Interviewer: The target is a putative endonuclease from Bacteroidota: MYFAYILFSPERNKYYIGSCQDIEDRIRKHNTNHNGFTGKTGDWVLKWKEQHLDKASALKREKQIKNWKSRIMIEKLIRA

The starting nanobody, numbered sequentially along its chain, is: DVQLVESGGGLVNPGGSLRLSCAASGRTVSTYSTGWFRQAPGKEREFVVAIFRSGATDDAVSLEGRFTISRDNAKNTVYLQINSLRPEDTAVYYCASLSRGRGAWALFPEYYDYWGQGTLVTVSS

Here is the predicted structure of the unmutated complex.
């Protein structure tokens, strides 16, 4: 089981989009670490997730959302 | 044992404002995150807003900033200020205490271990 997901940092006022297999472990890593975009703060909140049967589908969804390059579109998706 | 008691619900006119209270015991609101949820008839419980241990807050995007959370550590109480009330805001409002270390899951009711009994807010149409 795979997920596409959107995190929000209240401190940074920014969204992060990703995909993964183990969403609990992945979010824990975002909040405890480290080298990536999300590693500078420990306040990431899961705002949206979507379940996918395979990895390719989740990755395609992640890329689709990232390609919007639009906070308005991200927030419209979260509202739905 | 942990208890959460909501109060302040009632009947209000559209466009009005209301402040709900959540008095906590058995946990301190400064060290456990608190969330507000609501449930309209026939609907699932919906996330409204949370206040984290740090004092930071995060609200549901769909509510467009009309709901503000605050806390008073001395009274061990969390508040929900509801502005510009609409008939669709009619619901039972619940406060809940979030499991320690689970701040990332604040939008998800299954991560909250303690719940208040709820307080009814009715907005006349």

Designer: Every structure and outcome here is a model's prediction, untested by experiment.

Interviewer: Can I order L107W without worrying about losing binding?

Designer: No, predicted binding drops sharply. Leu107, in the binder's CDR3, rests against target Lys47, and with tryptophan there the nanobody has no reliable placement on the target. The large ring may not fit where leucine does. The starting design remains the template, the best so far on which each replacement is made.

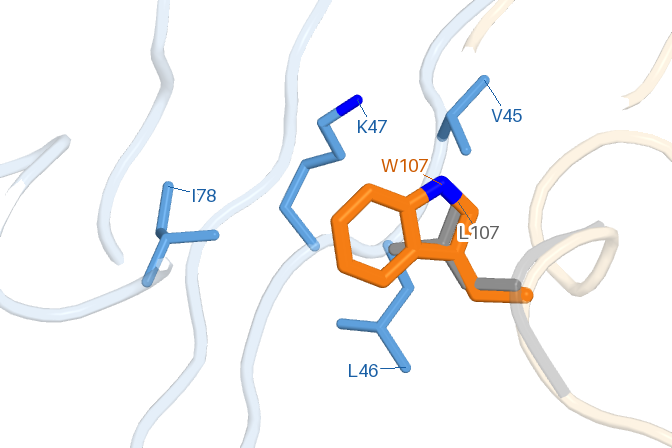
L107W near target Val45, Leu46, Lys47 and Ile78, with the old side chain gray, the new one orange and target residues blue. In every panel, a dashed line is a polar contact in that particular model; the discussion ignores those that don't recur across predictions.

Interviewer: True or false: D59N would cost the binder some of its binding.

Designer: False; predicted binding is about the same. Asp59 in the binder's CDR2 hydrogen bonds to target Lys47 through its backbone, and asparagine does likewise, which may be why the charge matters little. Binder Asp58 loses its packing against that lysine, at no evident cost. With nothing gained, the template stays.

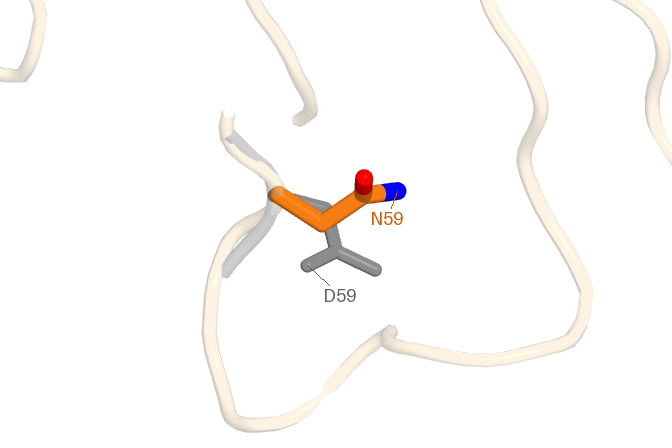
D59N on the binder, with no target residue close enough to be drawn.

Interviewer: Is D58N something I'd regret ordering?

Designer: Probably; computed binding gets worse. Asp58 in the binder's CDR2 lies against target Lys47 and forms a salt bridge with it. Asparagine offers a neutral hydrogen bond instead and leans on target Val45, while binder Ser62 picks up target Arg79. Those contacts apparently don't repay the lost charge pairing, so aspartate stays.

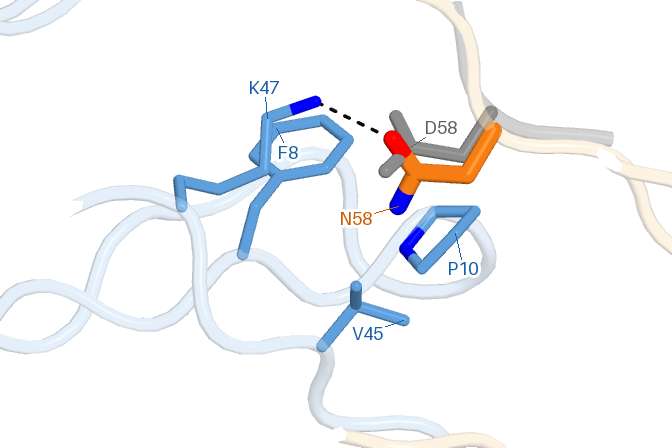
D58N with target Phe8, Pro10, Val45 and Lys47.

Interviewer: Is it true that A104N would leave binding unaffected?

Designer: No, binding is predicted to fall steeply. Ala104 in the binder's CDR3 makes a backbone-to-backbone hydrogen bond with Leu46, on a target strand. With asparagine, no dependable complex emerges. Main chains that approach so closely may leave little room for a larger side chain, and the template keeps alanine.

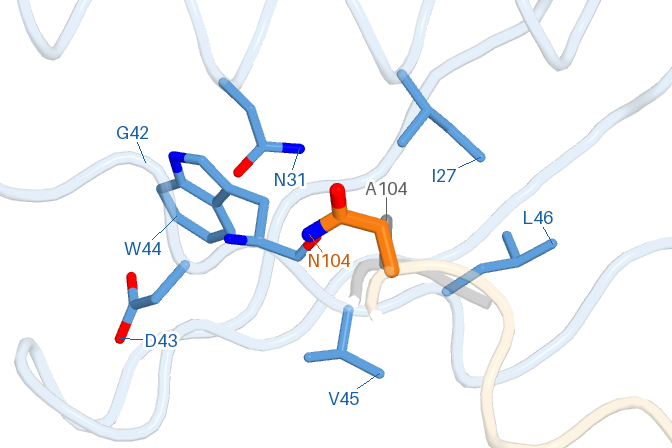
A104N among target Ile27, Asn31 and the stretch from Gly42 to Leu46.

Interviewer: After A104T, does the binder hold the target more or less avidly?

Designer: Far less avidly, the prediction suggests. Where binder Ala104 pairs with the backbone of target Leu46, the threonine variant finds no convincing arrangement. Threonine is fairly small, but it branches right beside the main chain, and even that may crowd the site. The template is unchanged.

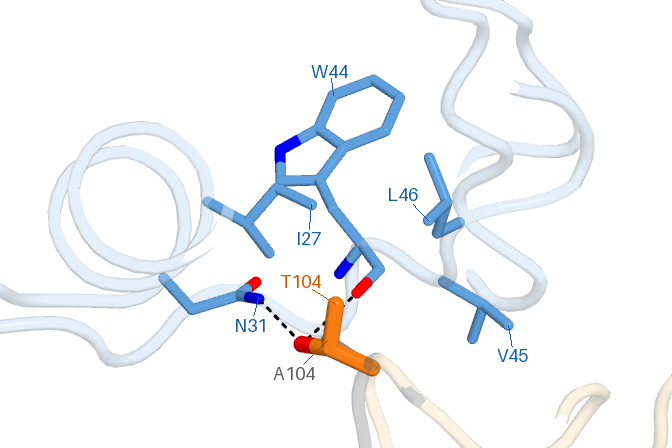
A104T beside target Ile27, Asn31, Trp44, Val45 and Leu46.

Interviewer: Can I order A106I without putting binding at risk?

Designer: Yes, binding is expected to improve. Ala106 in the binder's CDR3 has no consistent target contact, whereas isoleucine just grazes target Val45, a suitably hydrophobic partner. Elsewhere, binder Tyr111 settles against target Glu24. The binder also gives up the packing of Asp58 and the backbone hydrogen bond of Asp59, both with target Lys47, and its Val61 parts from target Glu75. These mixed changes don't clearly explain the gain. A106I enters the template.

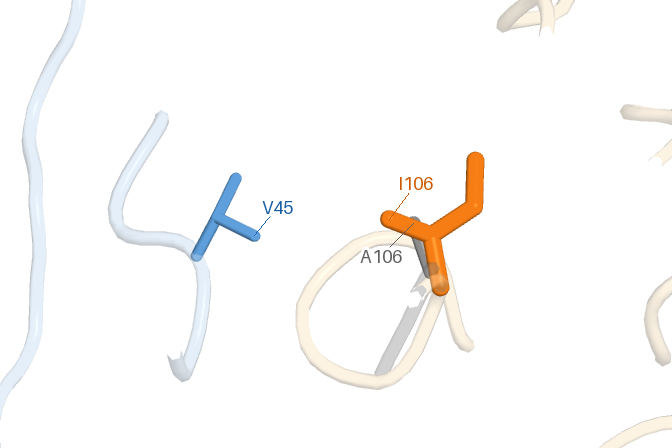
A106I next to target Val45.

Interviewer: True or false: A104R would cost this new template some binding.

Designer: True, a great deal of predicted binding is lost. Binder Ala104 has its backbone bond to target Leu46, but the arginine variant can't be placed with any certainty. A long, charged side chain seems no easier to accommodate than the shorter polar ones, so alanine stays.

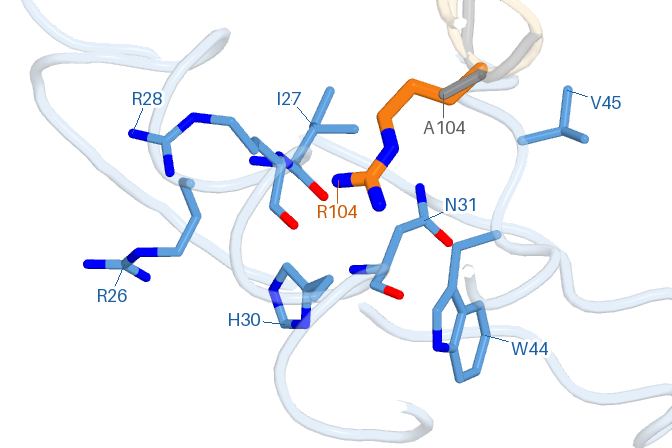
A104R laid onto the earlier design's pose, with target residues including Arg26, Ile27, Arg28, His30 and Asn31.

Interviewer: Would I regret ordering G103H, binding-wise?

Designer: No, it improves modelled binding. Gly103 in the binder's CDR3 only brushes target Val45. Histidine lies against target Asn31 and Asp43 and hydrogen bonds to the backbone of target Gly42. Its ring offers both a flat surface and polar nitrogens, which plausibly suits this polar patch between a helix and a loop. This step is carried forward alongside A106I.

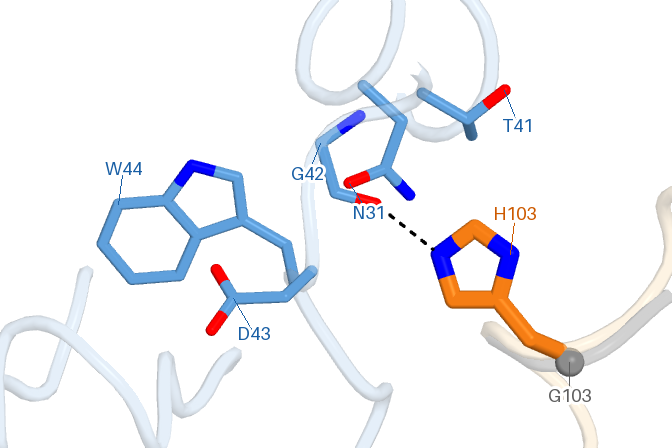
G103H with target Asn31, Thr41, Gly42, Asp43 and Trp44.

Interviewer: Is it true that D58N would leave binding unaffected on this template?

Designer: No, predicted binding drops again. The salt bridge from binder Asp58 to target Lys47 becomes an ordinary hydrogen bond. Since asparagine has nearly the same shape, a loss on two different templates points to the negative charge as the useful feature. Aspartate is retained.

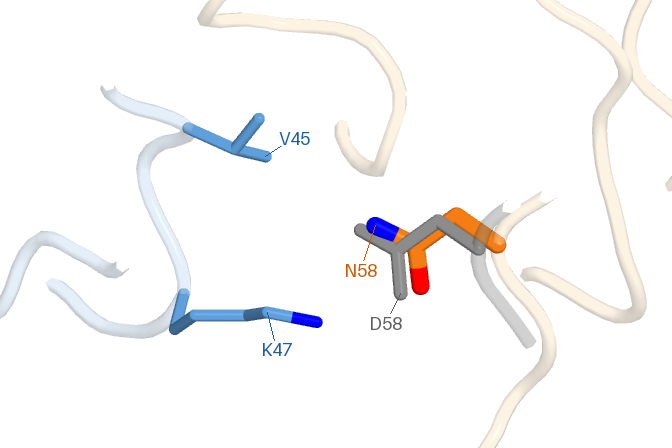
D58N beside target Val45 and Lys47.

Interviewer: After L107Y, does the nanobody bind more or less avidly?

Designer: Less avidly, according to the model. Binder Leu107 contacts target Lys47, while tyrosine spreads across target Val45, Leu46 and Lys47 and hydrogen bonds to the lysine. The added contacts don't explain the decline. Taken with the tryptophan result, it suggests that bulky aromatics sit less comfortably here than leucine, which stays.

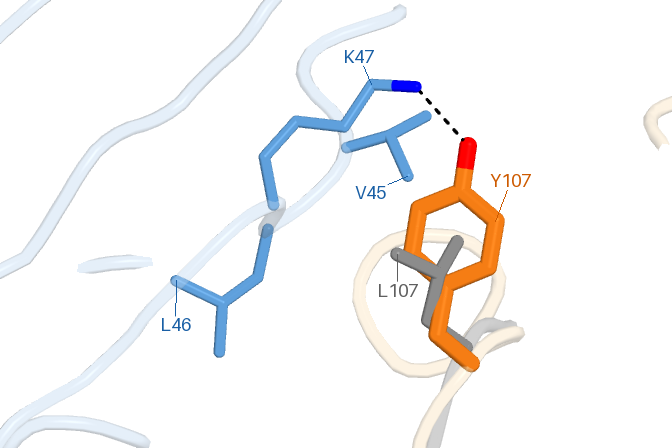
L107Y alongside target Val45, Leu46 and Lys47.

Interviewer: Can I order A104I and count on keeping binding?

Designer: No, expect a large drop in the predicted binding. The isoleucine variant has no trustworthy bound structure in which to look for alanine's backbone bond to target Leu46. Since a hydrophobic replacement also fares badly, size looks a likelier problem than polarity. The template keeps Ala104.

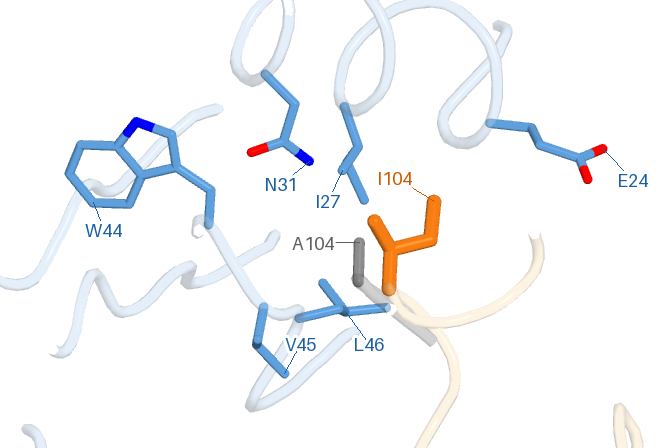
A104I amid target Glu24, Ile27, Asn31, Trp44, Val45 and Leu46.

Interviewer: True or false: F108W would sacrifice some binding.

Designer: False; it is predicted to gain binding. Phe108 in the binder's CDR3 sits against target Leu46 and Lys49. Tryptophan keeps both, reaches target Trp48 and adds a hydrogen bond to the backbone of Leu46. The indole has a broader face and an NH donor that phenylalanine lacks, and both may help along this strand. F108W joins A106I and G103H in the template.

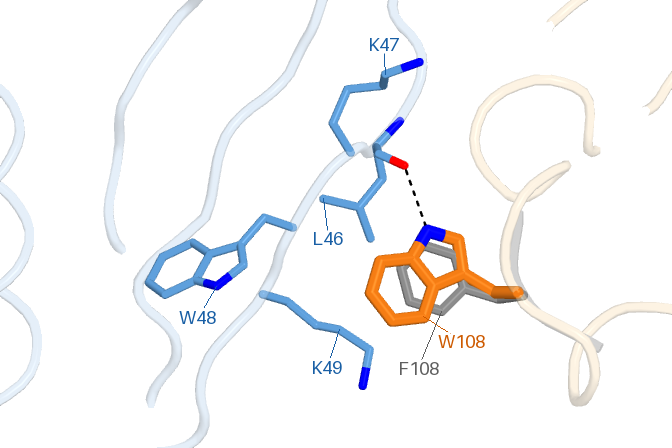
F108W along target Leu46, Lys47, Trp48 and Lys49.

Interviewer: Is A104P an order I'd regret?

Designer: Probably; computed binding gets much worse. Proline preserves the binder's backbone hydrogen bond to target Leu46 and even adds contact with target Ile27, so the contacts don't account for the loss. Its ring adds bulk and restricts the main chain, which might strain CDR3 in a tight spot. Alanine remains.

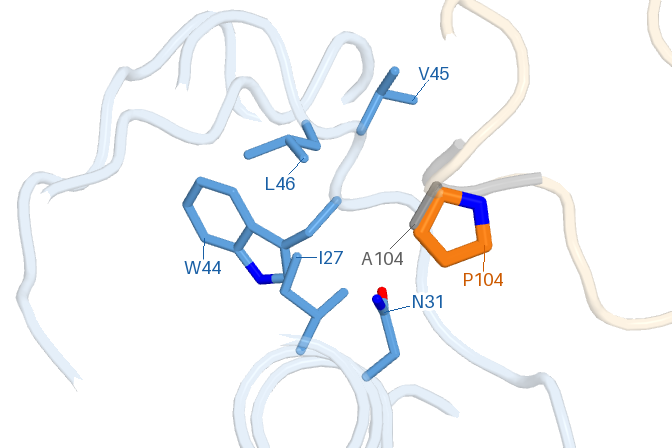
A104P near target Ile27, Asn31, Trp44, Val45 and Leu46.

Interviewer: Is it true that F52T would make no difference to binding?

Designer: No, modelled binding falls a long way. Phe52 in the binder's CDR2 covers target Val45, and with threonine the binding arrangement becomes uncertain. A short, partly polar side chain probably can't supply the hydrophobic surface that the ring presents to valine. Phenylalanine stays in the template.

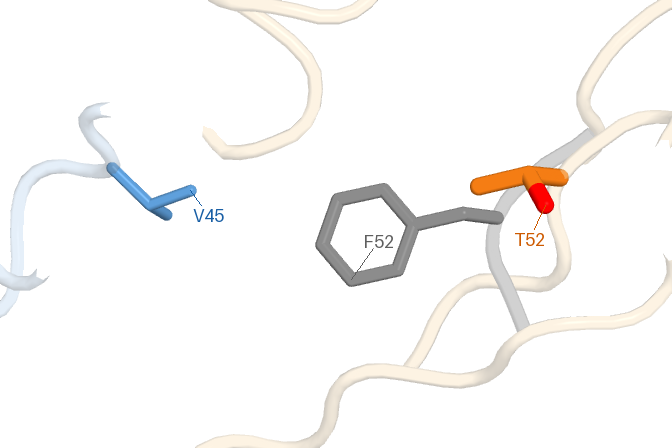
F52T next to target Val45.

Interviewer: After W105V, is the target bound more or less avidly?

Designer: Less avidly, by prediction. Trp105 in the binder's CDR3 spans target Ile23, Glu24 and Ile27 on the helix and Leu46 on the strand. Valine only skims the last three, presumably leaving that space underfilled. Binder Arg102 gains a salt bridge with target Glu24, while binder Tyr111 loses its hydrogen bond to it. The replacement is not kept.

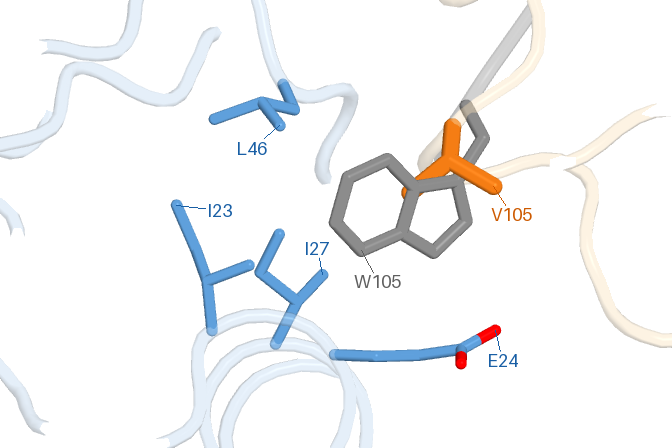
W105V with target Ile23, Glu24, Ile27 and Leu46.

Interviewer: Can I order H103I without worrying about binding?

Designer: No, binding is expected to drop. Binder His103 contacts target Asn31 and Asp43 and hydrogen bonds to the target's Gly42 backbone. Isoleucine makes only glancing contact with target Gly42 and Val45. Like glycine, it has no side-chain group for hydrogen bonding, which supports the idea that this patch prefers a polar partner. Histidine stays.

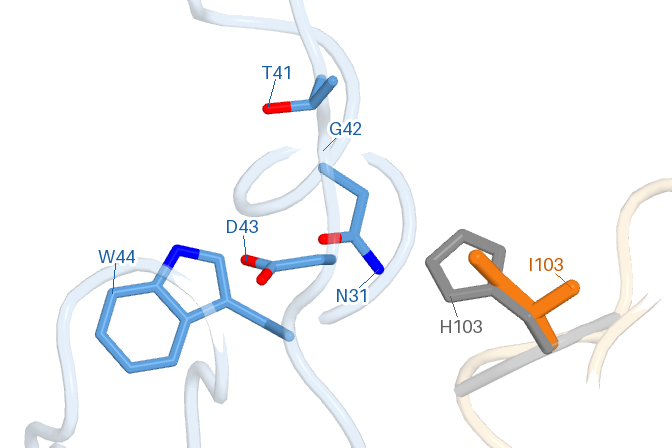
H103I beside target Asn31, Thr41, Gly42, Asp43 and Trp44.

Interviewer: Which design comes out best overall?

Designer: The one carrying G103H+A106I+F108W. It is predicted to bind far better than the start, and its interface is modelled with confidence.

Its sequence is: DVQLVESGGGLVNPGGSLRLSCAASGRTVSTYSTGWFRQAPGKEREFVVAIFRSGATDDAVSLEGRFTISRDNAKNTVYLQINSLRPEDTAVYYCASLSRGRHAWILWPEYYDYWGQGTLVTVSS

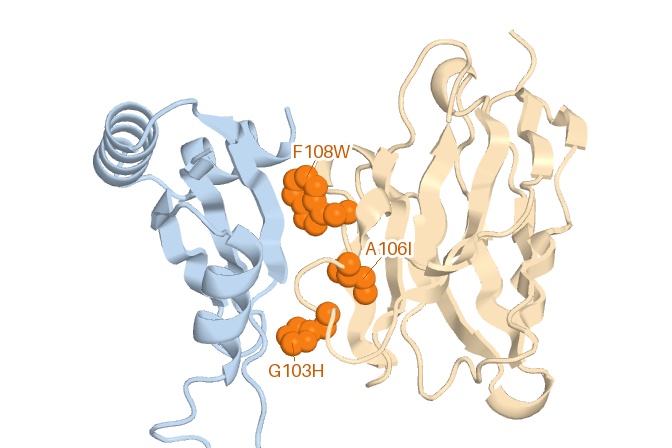
The whole final complex, with the target pale blue, the binder pale orange and the side chains of G103H+A106I+F108W as orange spheres.

Interviewer: So what does this target want from a binder?

Designer: The predictions favor a binder that fits closely along the target strand from Val45 to Lys49 and reaches the neighboring helix. At the center, they favor alanine at binder position 104, with its backbone bonded to target Leu46. Around it they favor aromatic binder residues: Phe52 over target Val45, Trp105 between helix and strand, and Trp108 both covering the strand and hydrogen bonding to it. Aliphatic side chains suit binder positions 106 and 107, isoleucine and leucine respectively, though the reason at 106 is unclear.

Among polar contacts, they favor histidine at binder position 103 for target Asn31, Gly42 and Asp43, and a negative charge at binder position 58 for target Lys47. In the final model, binder Glu110 also forms a salt bridge with target Lys49, binder Tyr111 hydrogen bonds to target Glu24, and the binder's framework Val61 meets target Arg79, but no step replaces those residues.

On the binder, the predictions argue against anything larger than alanine at 104, bulky aromatics at 107, small replacements for the rings at 52 and 105, neutralizing Asp58, and trading His103 for a purely hydrophobic side chain. As tyrosine at 107 and proline at 104 show, extra contacts alone don't ensure better predicted binding.